A binder for this site had to cover a patch of exposed hydrocarbon while accommodating the charges around it. The target, a bacterial carboxymuconolactone decarboxylase family protein, presented leucine, phenylalanine and threonine side chains along its helices, bordered by arginines and by loops carrying glutamates.

Target sequence: MIERTPGGATEPLNIFTTLARHPALVRRWLPFGTVMLTGELPPRDRELLILRTGWHCRSAYEWGQHARIGLAAGLTQDEIDRVPAGPTAPGWAPFDAALLRAADELHADGCVSDQTWTVLAGRYDERQLIEVPMLVGQYHMMAFTLNSLGIQREPGVPDLPSRDS

Starting binder, a 77-residue minibinder: VKYEDLSPEEKEVVAEIRHNFIKGIARKAVKYAAEKGDYSREVYLEYFNMNLEVLRILSPASTDDEFLAILAEVLAE

Structure prediction before any mutation:
């Protein structure tokens, strides 16, 4: 059975059609946004940071899109489901736990602690280390925008997990 | 906001966004080819196809021909 819907999987994301309503702004943002999604961080690691940020900011849109992107980037569904439990949940490799701690610390304190930074610096080079707080900051900004503008998830995009899970 | 409700300029911006994400992947494909020591079309397309699921979300309906055209822009920089 051939059931490909030509328009469904090919439609632009609601965040982009909404940001396009401010052409001057989004054109200035776009080089930055592109670097954050295609930059020096391993895509899997990037998606851990983004999912934890979307969780903290209670953005169903950011969470749902990055649950899809995270699978494509090499996260398993079990790992995605574990993100809300945070870095102390069983099953995280030490480096993955450090990524989640970095997102937590940036959200709570505005700064990555020396202990967490040391773990990241054991693997990441200077460009990657710069990208970590910039990425988390960018996705806070996106979550604020998504939530404040009421940008709705496209059909089939996963919902934000409950806090009591 | 529905795409169909956008002005012609706003639709052009959506196309720019789509183009930029493909271009970001093309830049990484150049690095991938350098790491393999193989600059063939096949190796560039291998990297594009490794990223197709992400591109389906960010830059829907991306094709081999479109990627190769944008890759040519990158190589000319």
């Amino acid at each position: 059975m051939i059931e490909r819907t030509p328009g469904g999987a090919t439609e632009p994301l609601n965040i982009f059609t909404t940001l396009a309503r401010h052409p001057a702004l989004v054109r200035r943002w776009l080089p930055f946004g592109t670097v954050m999604l295609t930059g020096e961080l391993p895509p899997r690691d990037r998606e851990l940071l983004i999912l934890r940020t979307g969780w903290h900011c209670r953005s169903a849109y950011e969470w749902g899109q990055h649950a899809r992107i995270g699978l494509a980037a090499g996260l398993t569904q079990d790992e995605i489901d574990r993100v809300p439990a945070g870095p102390t949940a069983p099953g995280w490799a030490p480096f993955d736990a450090a990524l989640l701690r970095a997102a937590d610390e940036l959200h709570a304190d505005g700064c990555v602690s020396d202990q967490t930074w040391t773990v990241l610096a054991g693997r990441y080079d200077e460009r990657q280390l710069i990208e970590v707080p910039m990425l988390v900051g960018q996705y806070h900004m996106m979550a604020f925008t998504l939530n404040s503008l009421g940008i709705q998830r496209e059909p089939g995009v996963p919902d934000l997990p409950s806090r009591d899970s | 906001v529905k795409y169909e409700d956008l002005s012609p300029e706003e639709k052009e911006v959506v196309a720019e966004i789509r183009h930029n994400f493909i271009k970001g992947i093309a830049r990484k494909a150049v690095k991938y080819a350098a790491e393999k020591g193989d600059y063939s079309r096949e190796v560039y397309l291998e990297y594009f196809n490794m990223n197709l699921e992400v591109l389906r979300i960010l830059s829907p309906a991306s094709t081999d021909d479109e990627f190769l055209a944008i890759l040519a822009e990158v190589l000319a920089e």

The starting binder met the target with its N-terminal loop, its first two helices and the loop after them. Each candidate was made from the baseline, meaning the best design up to that point. All structures and binding effects described here were predicted by computation, and none was measured.

## Candidate 1: P60G

P60G raised predicted affinity. The binder's proline, in the loop after helix 2, had rested against target A9, T10 and E11, whereas glycine only grazed T10. Nearby, binder L58 traded target F16 for I69, and binder I57 lost target L13. Removing the rigid ring may have let the end of the helix settle more comfortably. G60 was carried forward.

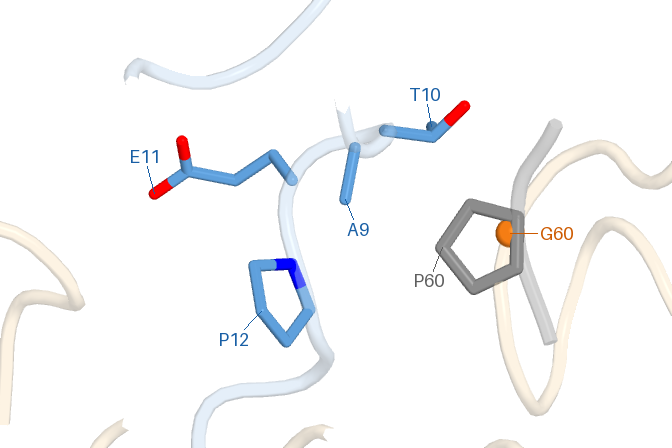
P60G beside target A9, T10, E11 and P12, with the old side chain in gray, the new in orange and target residues in blue. Dashes in these pictures mark polar contacts in a single prediction; some don't hold up in repeat predictions, and the text doesn't count them.

## Candidate 2: E10D, E16D, V54T

With E10D, E16D and V54T together, predicted affinity fell sharply. In binder helix 1, the shorter D10 still touched target A20 but lost the salt bridge to R21, while D16 kept its bridge to target R27. In helix 2, the more polar T54 only brushed target I69 and A72. Lost reach or looser nonpolar packing could each have contributed, and the baseline stood.

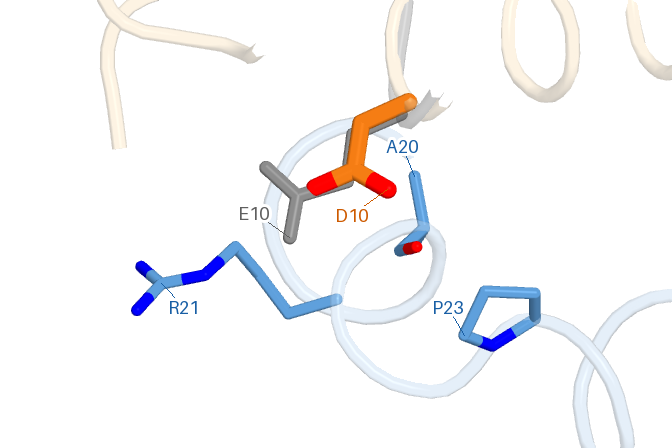
E10D with target A20, R21 and P23.

## Candidate 3: S59V

Predicted affinity rose with S59V. The serine, at the end of binder helix 2, had made no lasting contact, and valine lightly touched target F16. An unfavorable approach between binder E4 and target E11 also disappeared. A nonpolar group plausibly suited the neighboring phenyl ring, although so light a touch may not explain the whole gain. V59 joined the baseline.

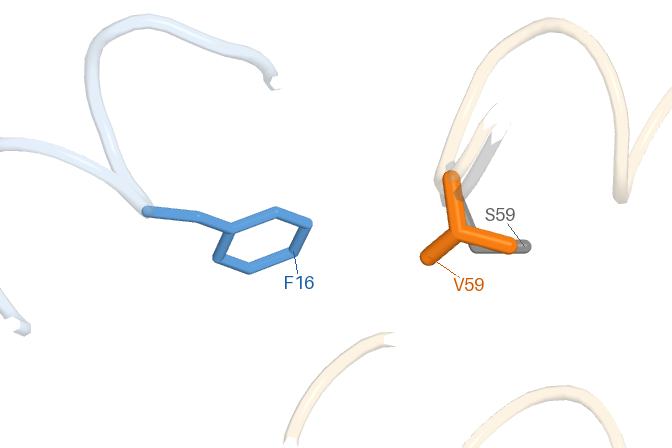
S59V with target F16.

## Candidate 4: K31E

K31E left predicted affinity essentially unchanged. The lysine in binder helix 1 had formed a salt bridge with target E40, and glutamate put two negative charges close together instead. That this reversal mattered so little suggested a peripheral pair, perhaps screened by water. The baseline kept its lysine.

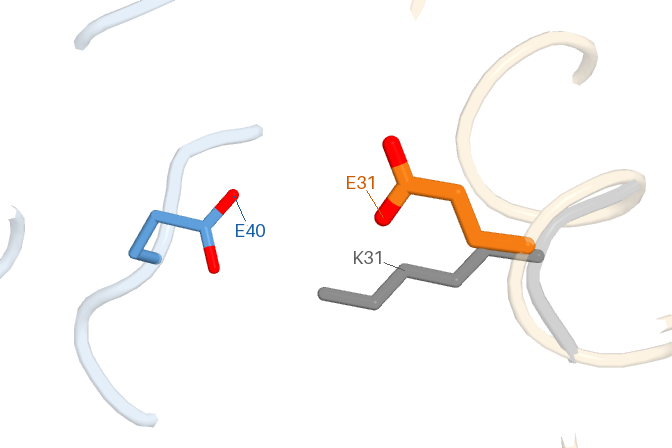
K31E with target E40.

## Candidate 5: F21D, V54T, I57V

Combining F21D, V54T and I57V caused a steep fall in predicted affinity. Binder F21 had lain against target F16, L30, T34 and L37, V54 against target A72, and I57 against target R68 and I69. The altered binder could not be placed reliably, so its new contacts were unknown. Burying aspartate among nonpolar groups is generally costly, but the two other changes could have shared the blame. None was retained.

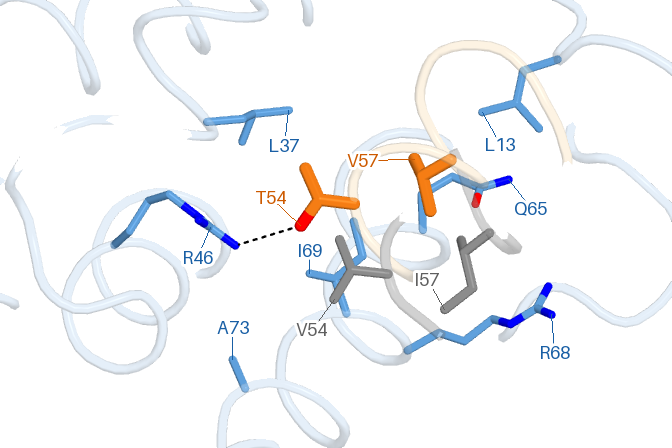
I57V and V54T with target residues including L37, R68, I69 and A73.

## Candidate 6: V13D, E53D, V54I

V13D, E53D and V54I also lowered predicted affinity greatly, and the binder shifted on the target. In helix 1, V13 had covered target A20 and P23, but aspartate merely skimmed P23. In helix 2, D53 made only faint contact with target A72, and I54 left A72 for target T38. A charge facing a nonpolar surface was one plausible cause, though the rearrangement prevented separating the effects. The candidate was dropped.

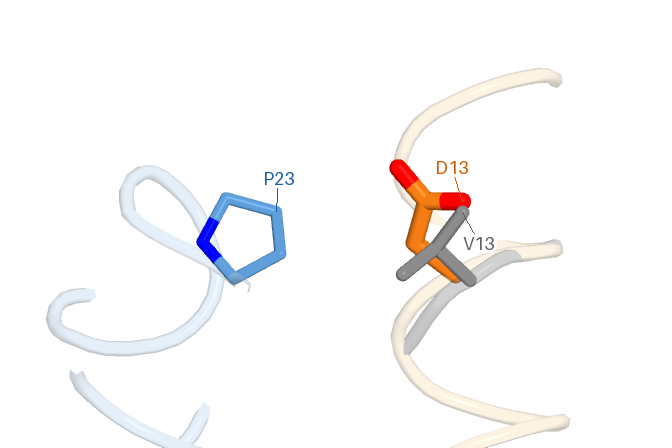
V13D near target P23, with the old binder laid onto the new pose.

## Candidate 7: K28R, K31E, R56K

Predicted affinity fell a long way under K28R, K31E and R56K. In binder helix 1, R28 preserved the lysine's contact with target T38 and its hydrogen bond to the G39 backbone, and added one to the T38 backbone. Binder E31 again faced target E40, position 56 engaged nothing steadily, and binder L58 lost target I69. These contacts did not explain so large a fall, particularly as K31E alone had been neutral. The baseline remained.

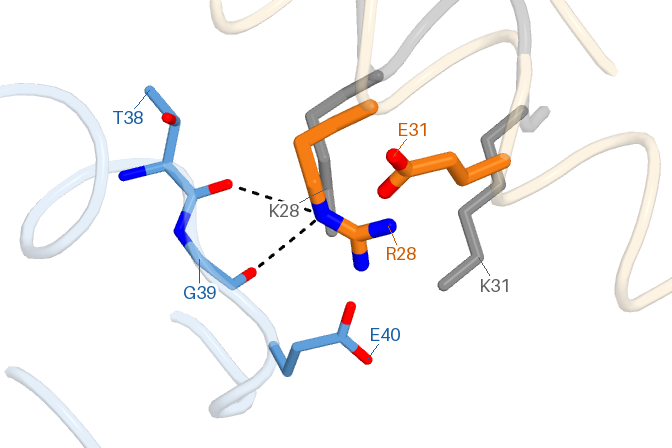
K28R and K31E with target T38, G39 and E40.

## Candidate 8: E12S, G24E, E53Y

The set E12S, G24E and E53Y brought a large fall in predicted affinity. Binder position 12 stayed clear of the target. Binder E24 pressed on target T34, where glycine had just grazed T38, and binder Y53 added contact with target I69 and a hydrogen bond to R46. The binder moved, however, and its E10 lost target A20, its K28 lost target G39 and its V54 lost target A72. The added bulk may have displaced a better arrangement, and these changes were discarded.

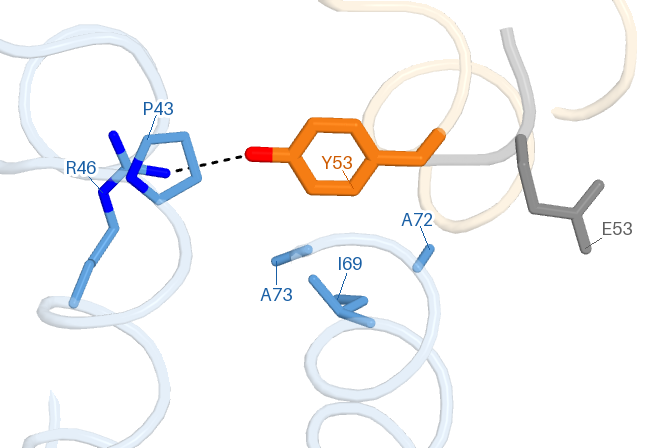
E53Y with target residues including R46, I69 and A72.

## Candidate 9: Y3F, N20S, S62V

Together, Y3F, N20S and S62V raised predicted affinity. In the binder's N-terminal loop, F3 kept the tyrosine's contact with target P12 but lost T17. In helix 1, S20 stayed against target L30 and gained a hydrogen bond to T34, while binder V13 newly reached target V26. Loop position 62 made no persistent contact before or after. The new bond and closer packing were plausible contributors, but no change was tested alone. All three entered the baseline.

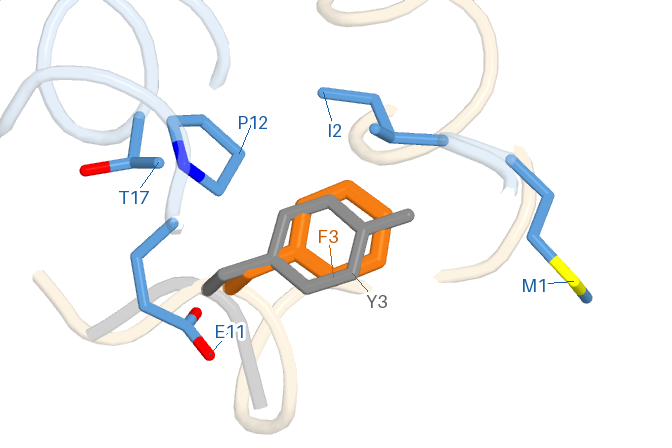
Y3F with target residues including E11, P12 and T17.

## Candidate 10: F21L

F21L made no appreciable difference to predicted affinity. Leucine in binder helix 1 still met target F16 and T34, although both it and binder L58 lost target L37. An aromatic ring therefore seemed dispensable when another sizeable hydrophobic group took its place. The baseline kept F21.

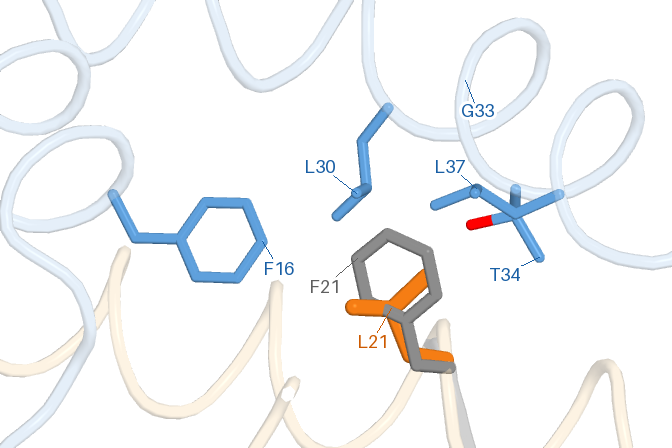
F21L with target F16, L30, G33, T34 and L37.

## Candidate 11: R56N

Predicted affinity held steady with R56N. The arginine in binder helix 2 had sat near the like charge of target R68, and neutral asparagine removed that pairing without making a contact of its own. Any repulsion had apparently been weak, so R56 stayed.

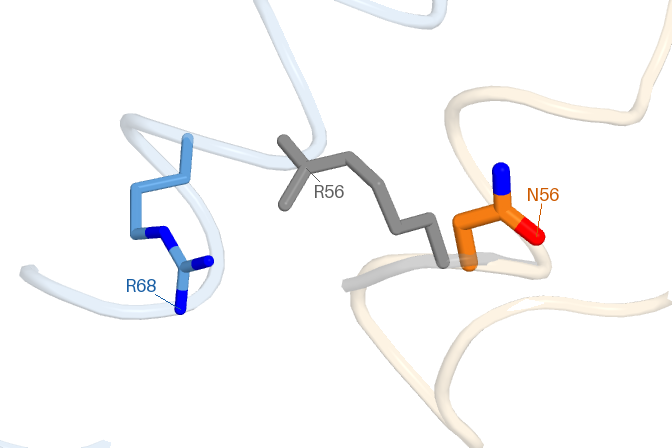
R56N with target R68.

## Candidate 12: R56K

R56K likewise left predicted affinity about level. Lysine kept the positive charge but no longer lingered near target R68, and binder E53 lost its contact with target A72. With arginine, asparagine and lysine all faring alike, position 56 appeared to contribute little. The change was not adopted.

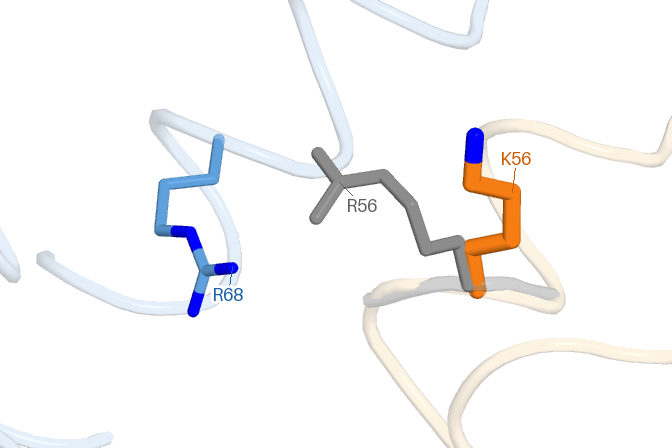
R56K with target R68.

## Candidate 13: A61N

After A61N, predicted affinity was much as before. The alanine, in the loop following binder helix 2, had only brushed target G8, and asparagine found no regular partner. A polar group probably cost little at this edge of the interface, but it offered nothing either, and A61 remained.

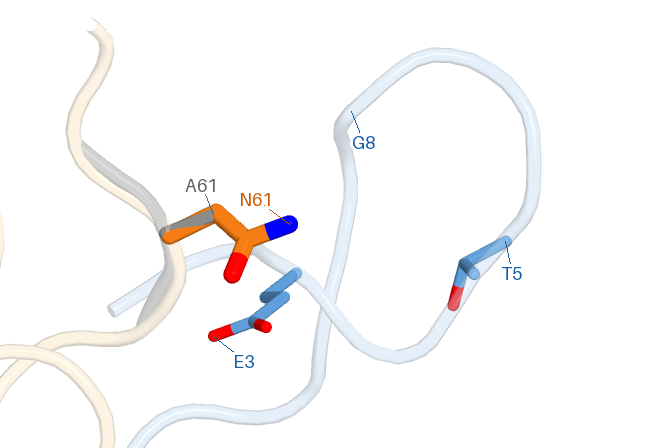
A61N with target E3, T5 and G8.

## Candidate 14: A15D

A15D neither raised nor lowered predicted affinity noticeably. Neither residue at this helix 1 position engaged the target, though binder E12 gained a salt bridge to target R27. That arginine already paired with binder E9 and E16, so another acidic partner may have had little to add. The baseline was unaltered.

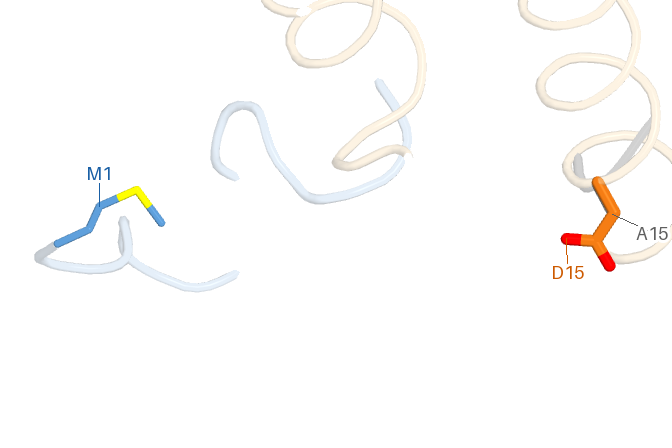
A15D with target M1.

## Candidate 15: L6Y

With L6Y, predicted affinity stayed roughly where it was. In the binder's N-terminal loop, tyrosine maintained the leucine's contacts with target T17 and R21 and added a hydrogen bond to the T17 backbone. Meanwhile binder V1 lost its own hydrogen bond to T17 and its packing against target T17 and T18. Gain and loss may have cancelled, and L6 was kept.

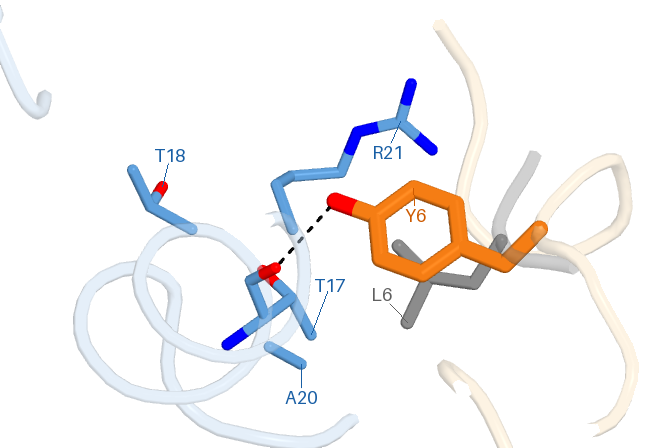
L6Y with target T17, T18, A20 and R21.

## Candidate 16: I57W

I57W lowered predicted affinity. Isoleucine in binder helix 2 had nestled against target R68 and I69. Tryptophan kept R68 but left I69, reaching toward the target's loop glycines G7 and G8, and binder V13 lost target V26. The broad ring seemed a poorer fit than a compact branched side chain, so the baseline retained I57.

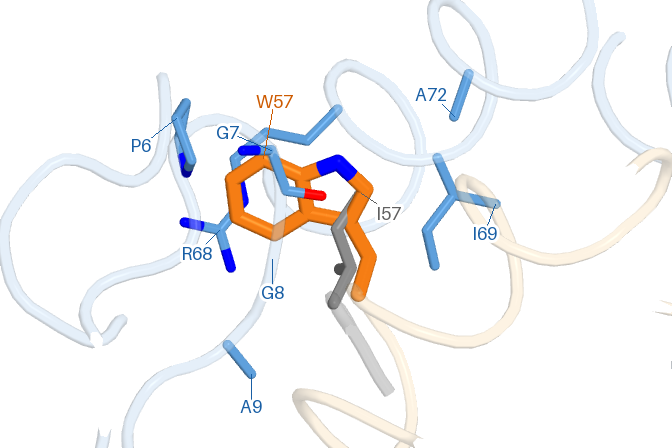
I57W with target residues including G7, G8, R68 and I69.

## Candidate 17: E10W

Predicted affinity fell heavily with E10W. Tryptophan in binder helix 1 still lay against target A20 and R21 but could not form the salt bridge, and binder V1 lost its packing against target T17, T18 and R21. The E10D candidate had lost the same bridge, which suggested that this position needed both the charge and the length of glutamate, though crowding by the ring may also have mattered. E10 stayed.

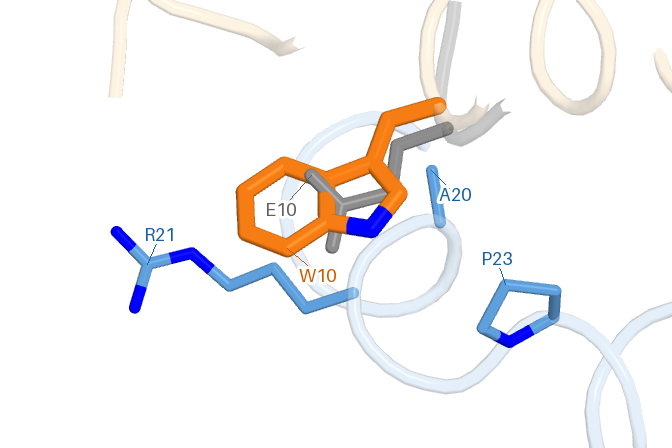
E10W with target A20, R21 and P23.

## Candidate 18: E16L

E16L had little effect on predicted affinity. Leucine in binder helix 1 exchanged the salt bridge to target R27 for nonpolar contact with R27 and L30, and binder I17 gained target V26. Binder E9 also lost its bridge to R27, and binder S20 its hydrogen bond to target T34. Added packing apparently compensated for the lost polar interactions, and the change was not kept.

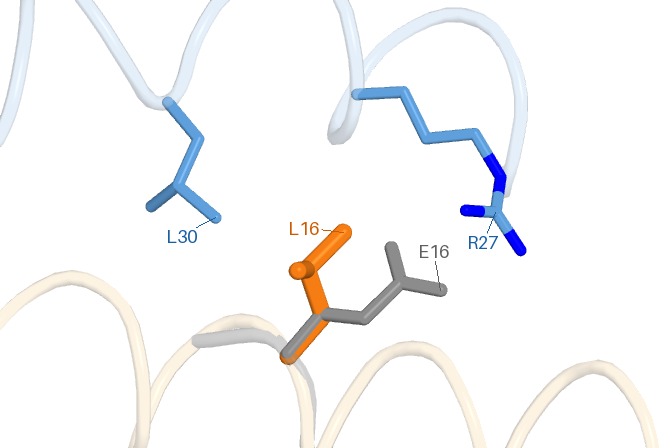
E16L with target R27 and L30.

## What the predictions favored

The best design was candidate 9, carrying Y3F, N20S, S59V, P60G and S62V. Its predicted affinity was far above that of the starting binder, and its interface was modelled with confidence.

Final binder: VKFEDLSPEEKEVVAEIRHSFIKGIARKAVKYAAEKGDYSREVYLEYFNMNLEVLRILVGAVTDDEFLAILAEVLAE

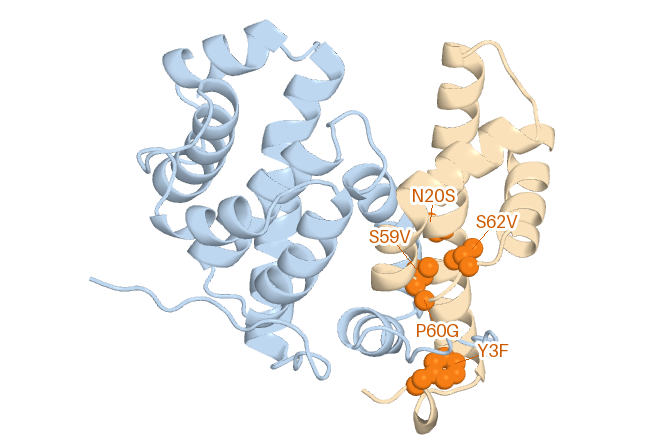
The final complex, with the target in pale blue, the binder in pale orange and side chains differing from the start as orange spheres.

The predictions favored a nonpolar core of well-fitted side chains. Binder V13, V14, I17 and F21 covered the target surface spanning P12, F16, A20, P23, V26, L30 and L37, with leucine an acceptable substitute at binder position 21. Binder V54, I57 and L58 met target L37, R68, I69 and A72. Just beyond them, valine at binder position 59 and glycine at 60 each helped, while F3, S20 and V62 were supported only as a group.

Among the charges, the strongest case was for glutamate at binder position 10, opposite target R21. Binder positions 16, 31 and 56 were more forgiving, and K28 was worth preserving only as a precaution. The predictions argued against tryptophan at binder positions 10 and 57 and, less directly because those changes came in groups, against aspartate at 13 or 21 and against replacing V54. Extra hydrogen bonds or salt bridges were not enough by themselves, especially when making them disturbed the existing fit.